# Mutating a minibinder against a secreted Hymenobacter protein

The binder covers a surface that mixes charged and hydrophobic side chains on its target, a secreted protein from Hymenobacter. One stretch of the target presents neighbouring glutamates, an alanine and a phenylalanine. Another, near the C terminus, presents a serine, a second phenylalanine and an arginine.

Target sequence: MLSTLILSGLLALNPFAAPQPRAPFVAASAVAASLEPCRLYGSVYLERDPSRRGFCFGAVYEEPEEAFADVLVFPESNKLFADKPGLWYFTETRDFADYVLFVSPNRGLADFSISYTKVRSFAGCRKQ

Starting binder, a helical chain of 70 residues: SEEIEREFREDVEALIRMYDEALREHARRPEVQRMSPEERRARIEANRRLAARLLRHLVERFLARRARAQ

Backbone model:
Amino acid sequence: MLSTLILSGLLALNPFAAPQPRAPFVAASAVAASLEPCRLYGSVYLERDPSRRGFCFGAVYEEPEEAFADVLVFPESNKLFADKPGLWYFTETRDFADYVLFVSPNRGLADFSISYTKVRSFAGCRKQ
Amino acid sequence: SEEIEREFREDVEALIRMYDEALREHARRPEVQRMSPEERRARIEANRRLAARLLRHLVERFLARRARAQ
């Protein structure tokens, strides 16, 4: 039996009041072509050296407010668990990362924005 | 099963806490007093949209997991 809290949450937030587009499933897009922020998962190295920006797969802005981030990232403790969009295992070196992302201090110069979540189930594409 | 239902309940509770805290923090911020009414409304709406998207995701995940467990 669903709890009163779950029922109240559904009524108060009305998650189905307006159609919200889901990111389409695009198998292997992150592997085959271009940066697709909503599909990224796996091991990630955050590059903070501006002189290495041209070496990076893309640029990301660390958005302080979850509501304005394109992707909510759950930092996984083990690469094997980083197996779905938004589940990222941060590496200490570039050599073991699936992706190297430059951390831009300026949102306008970044390809997308992220915010961190402590709740694994929240991870993934949350904008657009 | 019991695990699937428990995890769903915990995630919805966490979502409601996140949403409530976001609204409370918004109301406490000094810079909010300097925002236009339109900007304040847009920020409140952005938080509501995020919460609604997360809730939809949690419900869909729950239904899919429950169907697979049967």
């Amino acid at each position: 039996m669903l709890s009163t809290l779950i029922l109240s949450g559904l009524l108060a937030l009305n998650p189905f009041a307006a159609p919200q587009p889901r990111a389409p499933f695009v198998a292997a897009s992150a592997v085959a072509a271009s940066l697709e922020p909503c599909r990224l998962y796996g091991s990630v190295y955050l590059e903070r050296d501006p002189s290495r920006r041209g070496f990076c797969f893309g640029a990301v802005y660390e958005e302080p407010e979850e509501a304005f981030a394109d992707v909510l990232v759950f930092p996984e403790s083990n690469k094997l668990f980083a197996d779905k969009p938004g589940l990222w295992y941060f590496t200490e070196t570039r050599d073991f990362a699936d992706y190297v992302l430059f951390v831009s201090p300026n949102r306008g110069l970044a390809d997308f924005s992220i915010s961190y979540t402590k709740v694994r189930s929240f991870a993934g594409c949350r904008k657009q | 099963s019991e695990e699937i239902e428990r995890e769903f309940r915990e995630d919805v509770e966490a979502l409601i806490r996140m949403y409530d805290e976001a609204l409370r923090e918004h109301a406490r911020r000094p810079e909010v007093q300097r925002m236009s009414p339109e900007e304040r409304r847009a920020r409140i709406e952005a938080n509501r949209r995020l919460a609604a998207r997360l809730l939809r995701h949690l419900v869909e995940r729950f239904l899919a997991r429950r169907a697979r467990a049967q």

At the start, the binder's Leu15 and Met18 in helix 1 and Leu54 and Leu58 in helix 3 gather around target Phe122. Binder Arg29, Arg43, Ala46 and Leu50 face the target stretch from Glu65 to Phe68.

The structures and outcomes described here all come from computational prediction, and no binding was measured. Each round makes one mutation in the incumbent, the best design so far, and is judged against it.

## Round 1: Glu25 to Lys

Mutating Glu25 to Lys in helix 1 is expected to help, and the variant becomes the incumbent. Neither side chain holds a steady contact with the target, and elsewhere binder Arg53 stops resting against target Arg126. The contacts do not explain the gain, though a positive charge may suit the target's acidic Glu65 and Glu66 better than a negative one.

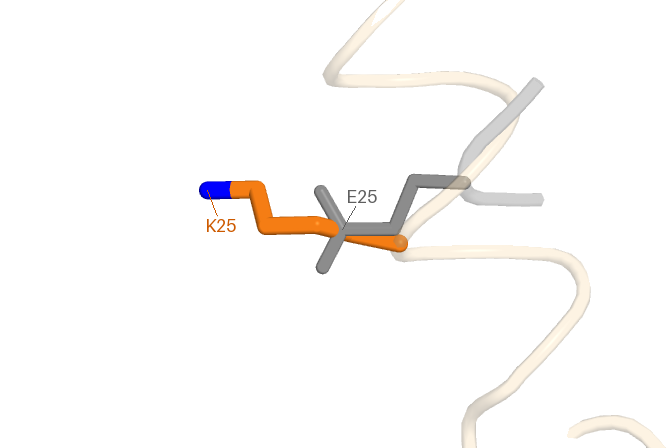
Glu25 to Lys, with the old side chain gray and the new one orange; target residues, otherwise blue, are too distant to appear. The close-ups each come from a single predicted structure, whose polar contacts are dashed; some don't hold up in repeat predictions, and the text doesn't count them.

## Round 2: Ala46 to Asn

Ala46 to Asn, in helix 3, is expected to hurt badly and is dropped. Alanine lies against target Phe68, and asparagine does too. The contact survives, so the likely trouble is its character: a larger, polar amide suits the aromatic ring less well than a methyl group does.

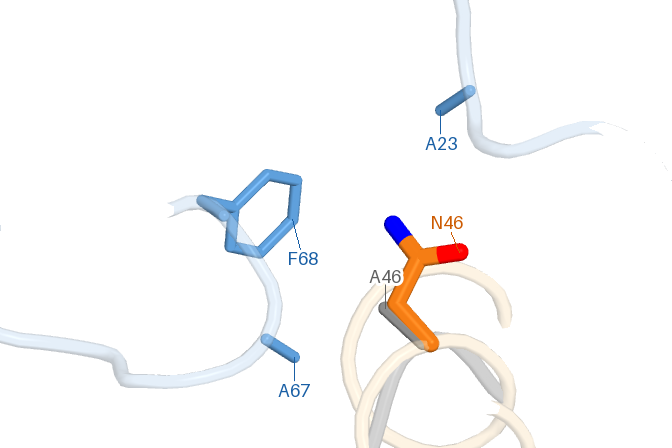
Ala46 to Asn, with target Ala23, Ala67 and Phe68.

## Round 3: Arg43 to Leu

Changing Arg43 to Leu in helix 3 is expected to hurt greatly, so arginine stays. It forms a salt bridge with target Glu65 and leans on target Phe68, whereas the leucine variant cannot be placed reliably on the target. Leucine offers hydrocarbon but has neither arginine's charge nor its reach, which probably accounts for the loss.

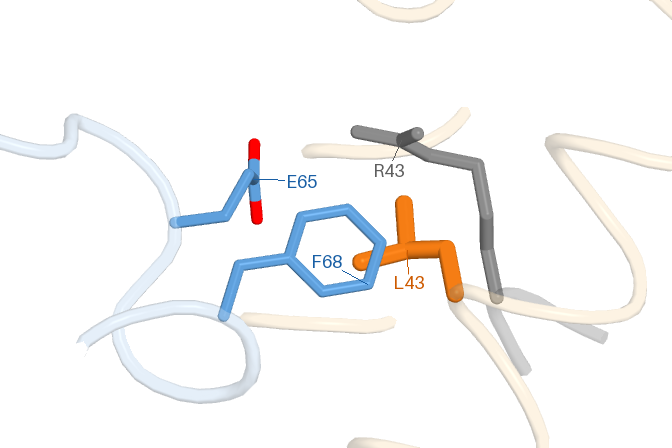
Arg43 to Leu, with target Glu65 and Phe68.

## Round 4: Leu15 to Trp

In helix 1, Leu15 to Trp is expected to hurt severely, and the incumbent stands. Leucine sits against target Phe122; with tryptophan, the prediction settles on no dependable arrangement. Other binder side chains share that ring, so there may be too little room for a bulky indole.

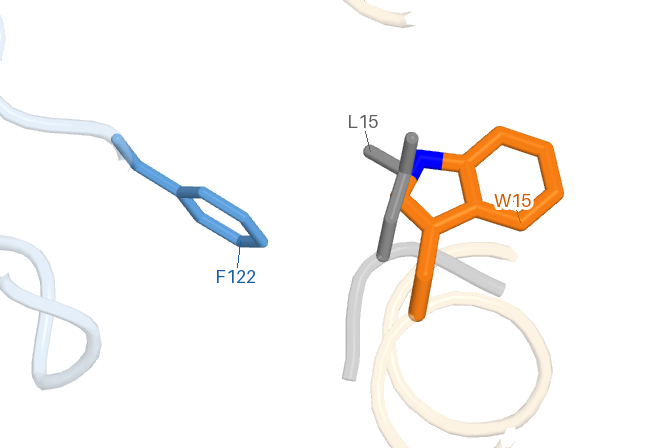
Leu15 to Trp, overlaid on the incumbent's pose, with target Phe122.

## Round 5: Met18 to Lys

Met18 to Lys, a turn further along helix 1, is expected to hurt a great deal and is discarded. Methionine contacts target Phe122, while the lysine variant's position on the target is uncertain. Both side chains are long and flexible, but lysine ends in a charge, which is probably costly to shield from water at this hydrophobic site.

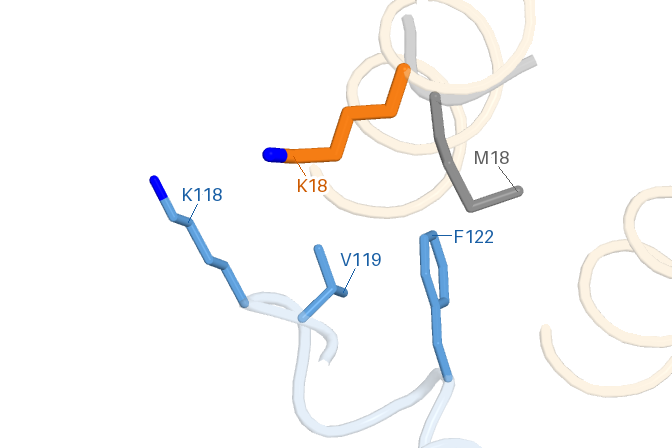
Met18 to Lys, overlaid on the incumbent's pose, with target Lys118, Val119 and Phe122.

## Round 6: Leu54 to Met

The helix 3 mutation Leu54 to Met is expected to hurt sharply, and leucine is retained. In the incumbent it nestles against target Phe122 and Arg126, but no trustworthy complex emerges with methionine. Hydrophobicity alone seems insufficient here: the site may need a compact, branched shape that the longer, more flexible methionine lacks.

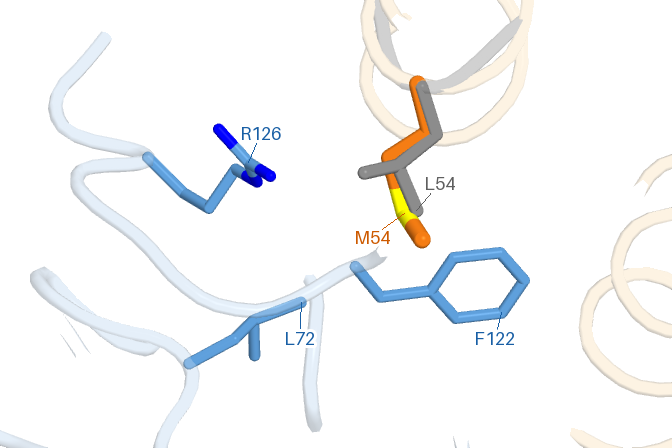
Leu54 to Met, overlaid on the incumbent's pose, with target Leu72, Phe122 and Arg126.

## Round 7: His26 to Ser

His26 to Ser, in helix 1, is expected to help greatly, and it joins Lys25 in the new incumbent. Histidine has no lasting contact with the target, whereas serine hydrogen bonds to target Glu65.

Its neighbours engage as well. Binder Lys25 now hydrogen bonds to the backbone of target Pro64 and forms a salt bridge with target Glu66, while binder Arg29 settles against that same proline. A plausible reading is that the smaller side chain lets this end of the helix approach the acidic stretch. A mutation's effect can thus extend well beyond its own contacts.

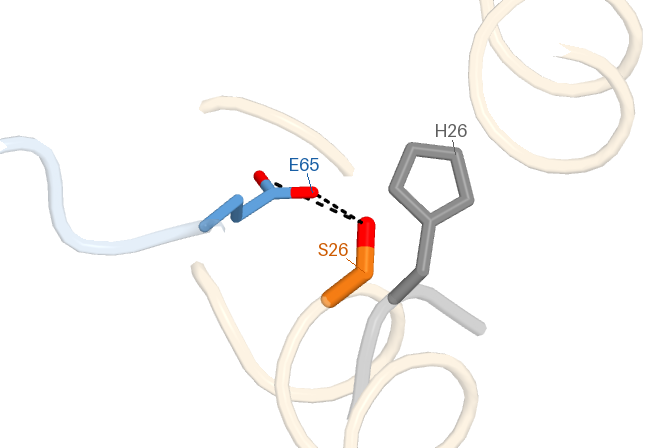
His26 to Ser, with target Glu65.

## Round 8: Arg34 to Ala

Little change is expected from Arg34 to Ala in helix 2, so the incumbent remains. Neither residue makes a persistent contact with the target. Removing a long, charged side chain is presumably tolerated because it lies outside the interface.

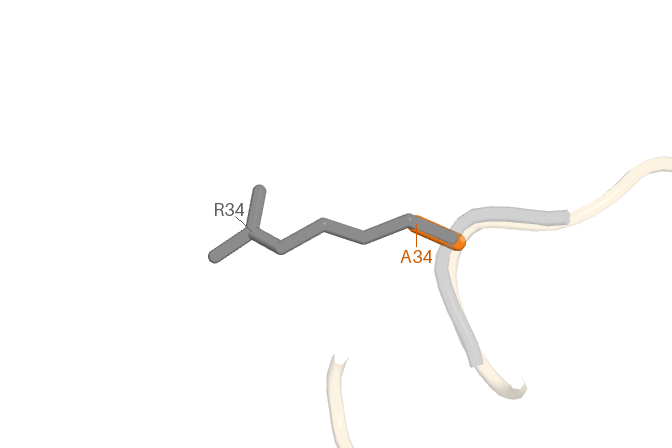
Arg34 to Ala, with no target residue near enough to be drawn.

## Round 9: Asn47 to Gln

Asn47 to Gln, in helix 3, is expected neither to help nor to hurt, and is not adopted. Asparagine only grazes target Glu65 and Ala67. Glutamine, longer by a methylene, hydrogen bonds to the glutamate and rests on the alanine. These closer contacts bring no clear gain, perhaps because ordering a flexible side chain and removing its water offsets them.

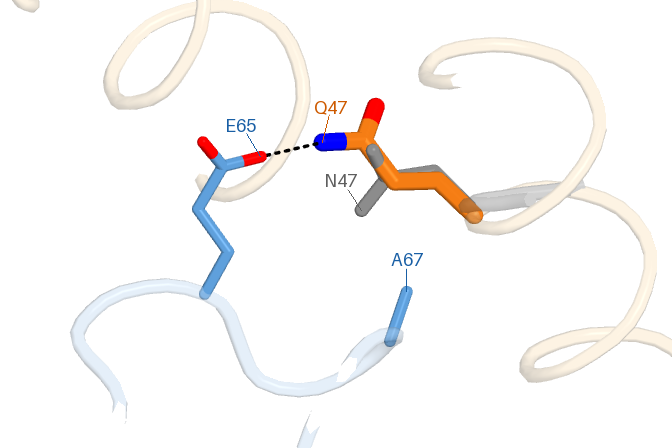
Asn47 to Gln, with target Glu65 and Ala67.

## Round 10: Arg53 to Leu

Mutating Arg53 to Leu in helix 3 is expected to be about neutral, and arginine is kept. It lies against target Gln128, whereas leucine lies against target Arg126. Binder His57 also loses its hydrogen bond to the backbone of target Ser121. These changes may cancel, or each may matter little.

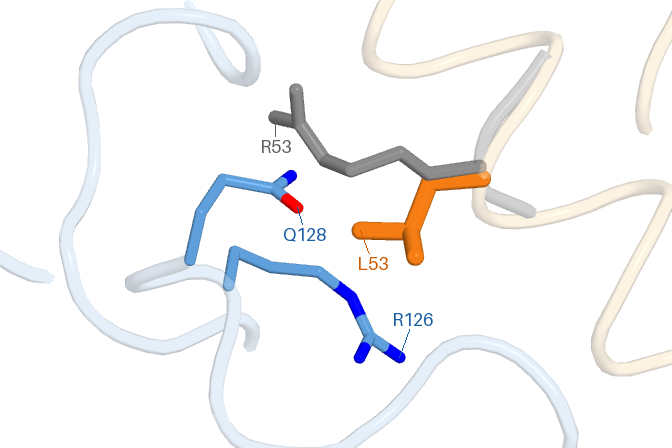
Arg53 to Leu, with target Arg126 and Gln128.

## Round 11: Leu54 to Glu

Leu54 to Glu is expected to hurt heavily and is set aside. Leucine's fit against target Phe122 and Arg126 gives way to a complex with no well-defined geometry. Glutamate could in principle pair with the arginine, but the cost of burying a carboxylate beside the phenyl ring probably outweighs any such attraction.

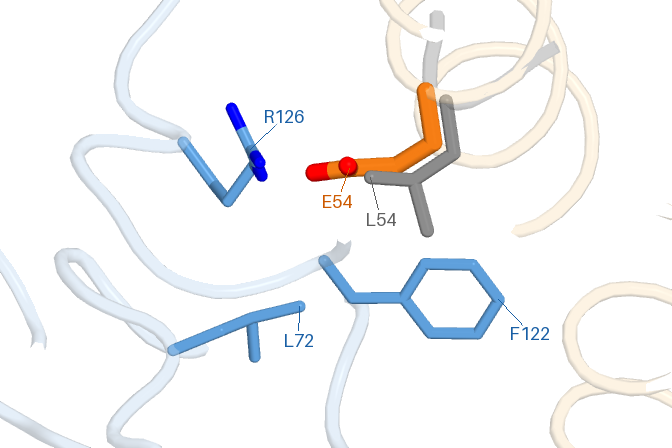
Leu54 to Glu, overlaid on the incumbent's pose, with target Leu72, Phe122 and Arg126.

## Round 12: Leu50 to Asp

A turn earlier in helix 3, Leu50 to Asp is expected to hurt severely, leaving the incumbent in place. Leucine spans target Glu66, Ala67 and Arg126, and the aspartate variant has no reliable placement. The shorter side chain offers less nonpolar surface and would bring negative charge near the target's glutamate; either could explain the result.

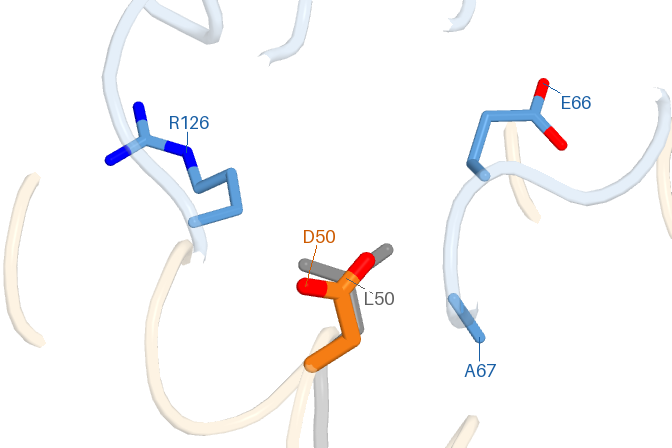
Leu50 to Asp, overlaid on the incumbent's pose, with target Glu66, Ala67 and Arg126.

## Round 13: Leu15 to Ala

Trimming Leu15 to Ala is expected to hurt greatly, so leucine remains. Without the leucine against target Phe122, the prediction cannot say where the binder sits. A methyl group probably leaves a gap beside the ring. Together with the tryptophan result, this suggests that a side chain here can be too small as well as too large.

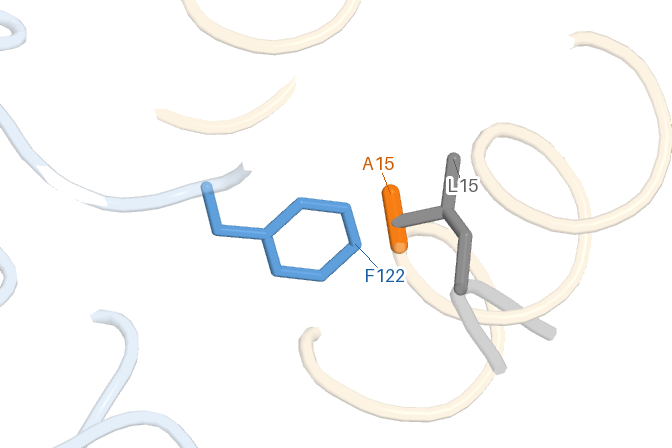
Leu15 to Ala, with target Phe122.

## Round 14: Arg61 to Asp

Arg61 to Asp, late in helix 3, is expected to make little difference and is not carried forward. Arginine just brushes target Ser121, and aspartate has no steady partner on the target. Even a charge reversal seems acceptable at this edge of the interface.

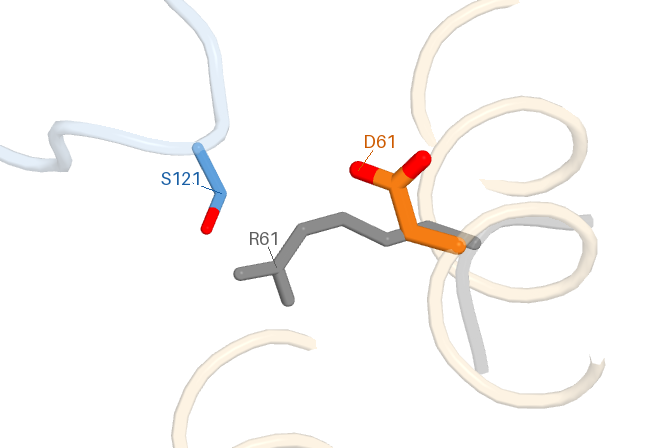
Arg61 to Asp, with target Ser121.

## Round 15: Leu15 to Tyr

The mutation Leu15 to Tyr is expected to hurt badly, and the incumbent holds. Leucine meets target Phe122, while the tyrosine variant finds no convincing way to dock. Aromatic rings can stack, but only with suitable room and orientation. Since tryptophan, alanine and tyrosine all fare poorly, the position appears to favor a medium-sized aliphatic side chain.

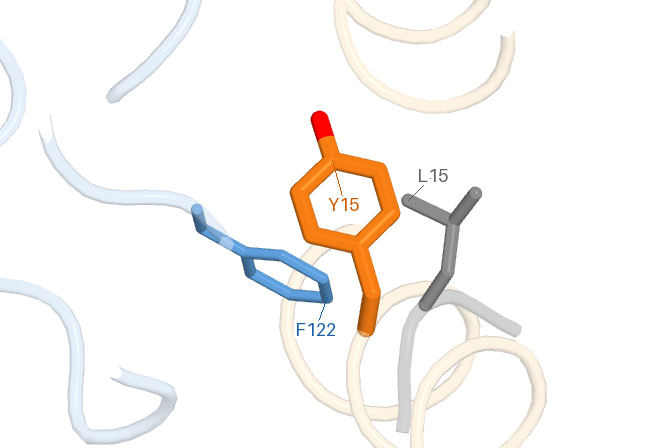
Leu15 to Tyr, overlaid on the incumbent's pose, with target Phe122.

## Round 16: Leu54 to Gln

Changing Leu54 to Gln is expected to hurt a great deal, and the variant is dropped. In place of leucine's contacts with target Phe122 and Arg126, the prediction gives only an uncertain arrangement. Glutamine is neutral, so charge cannot be the whole problem at this position. Methionine, glutamate and glutamine all reach further than leucine and lack its branched hydrocarbon, which points toward shape.

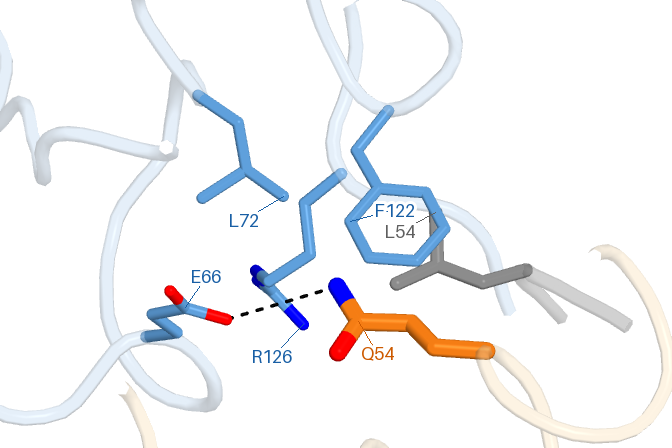
Leu54 to Gln, with target Glu66, Leu72, Phe122 and Arg126.

## Round 17: Asn47 to Val

No real change is expected from Asn47 to Val, so asparagine stays. Its light touch on target Glu65 and Ala67 becomes a light touch on the alanine alone, and the binder shifts on the target. Asparagine, glutamine and valine fare alike, suggesting that this position contributes little.

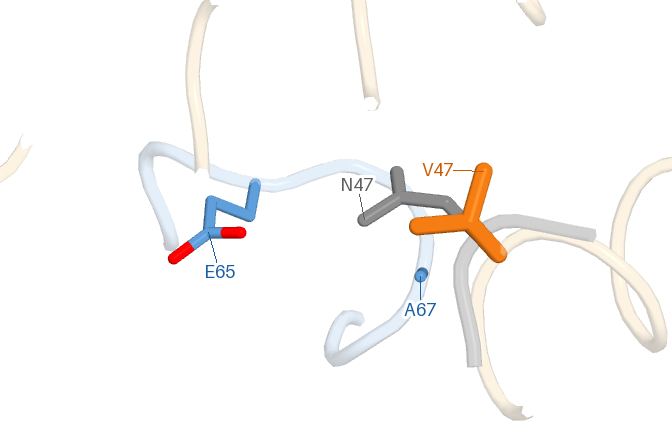
Asn47 to Val, with target Glu65 and Ala67.

## Round 18: Leu54 to Ile

Leu54 to Ile is expected to leave the design about level, and the incumbent is kept. Isoleucine preserves the contacts with target Phe122 and Arg126. Elsewhere, binder Asn47 comes to rest on target Ala67, and binder His57 loses its hydrogen bond to the backbone of target Ser121. Leucine's branched isomer is the only tolerated replacement among those tried here, supporting the inference that the site needs a compact, branched hydrophobe.

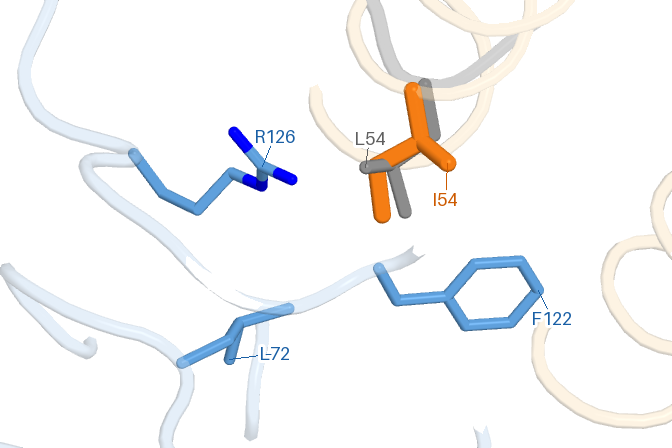
Leu54 to Ile, with target Leu72, Phe122 and Arg126.

## The resulting design

The best design is the incumbent from round 7, carrying Glu25 to Lys and His26 to Ser. Together these mutations are expected to help greatly relative to the start, and the interface is predicted with confidence.

Final sequence: SEEIEREFREDVEALIRMYDEALRKSARRPEVQRMSPEERRARIEANRRLAARLLRHLVERFLARRARAQ

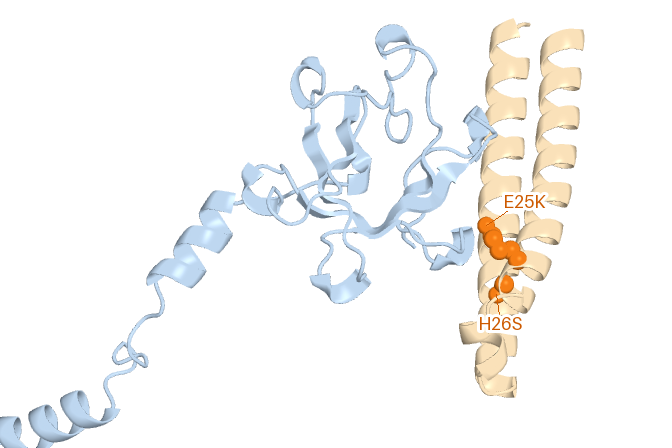
The whole final complex, with the target pale blue, the binder pale orange, and binder Lys25 and Ser26 as orange spheres.

## What this target wants from a binder

The predictions favor a closely fitted hydrophobic cluster around target Phe122, built from binder Leu15, Met18, Leu54 and Leu58. Position 15 does best with leucine, so avoid shrinking it to alanine or enlarging it to tyrosine or tryptophan. Position 18 prefers methionine to lysine. Position 54 accepts leucine or isoleucine, but none of the longer side chains tried, whether charged, polar or hydrophobic. Leu58 is untested, as are binder Asp11 and His57, which hydrogen bond to target Ser121.

Along target Pro64 to Phe68, the predictions favor positive charges and a small hydrogen-bonding residue facing the glutamates: lysine at binder position 25, serine at 26 and arginine at 43, accompanied by the untested Arg29. Next to these, they favor a small nonpolar residue at binder position 46 and leucine at 50. Avoid removing the charge at 43, placing an amide at 46 or introducing an acid at 50.

Binder positions 34, 47, 53 and 61 tolerate the substitutions tried without benefiting from them. The predicted gains come from keeping the hydrophobic contacts intact while matching the end of helix 1 to the target's acidic stretch.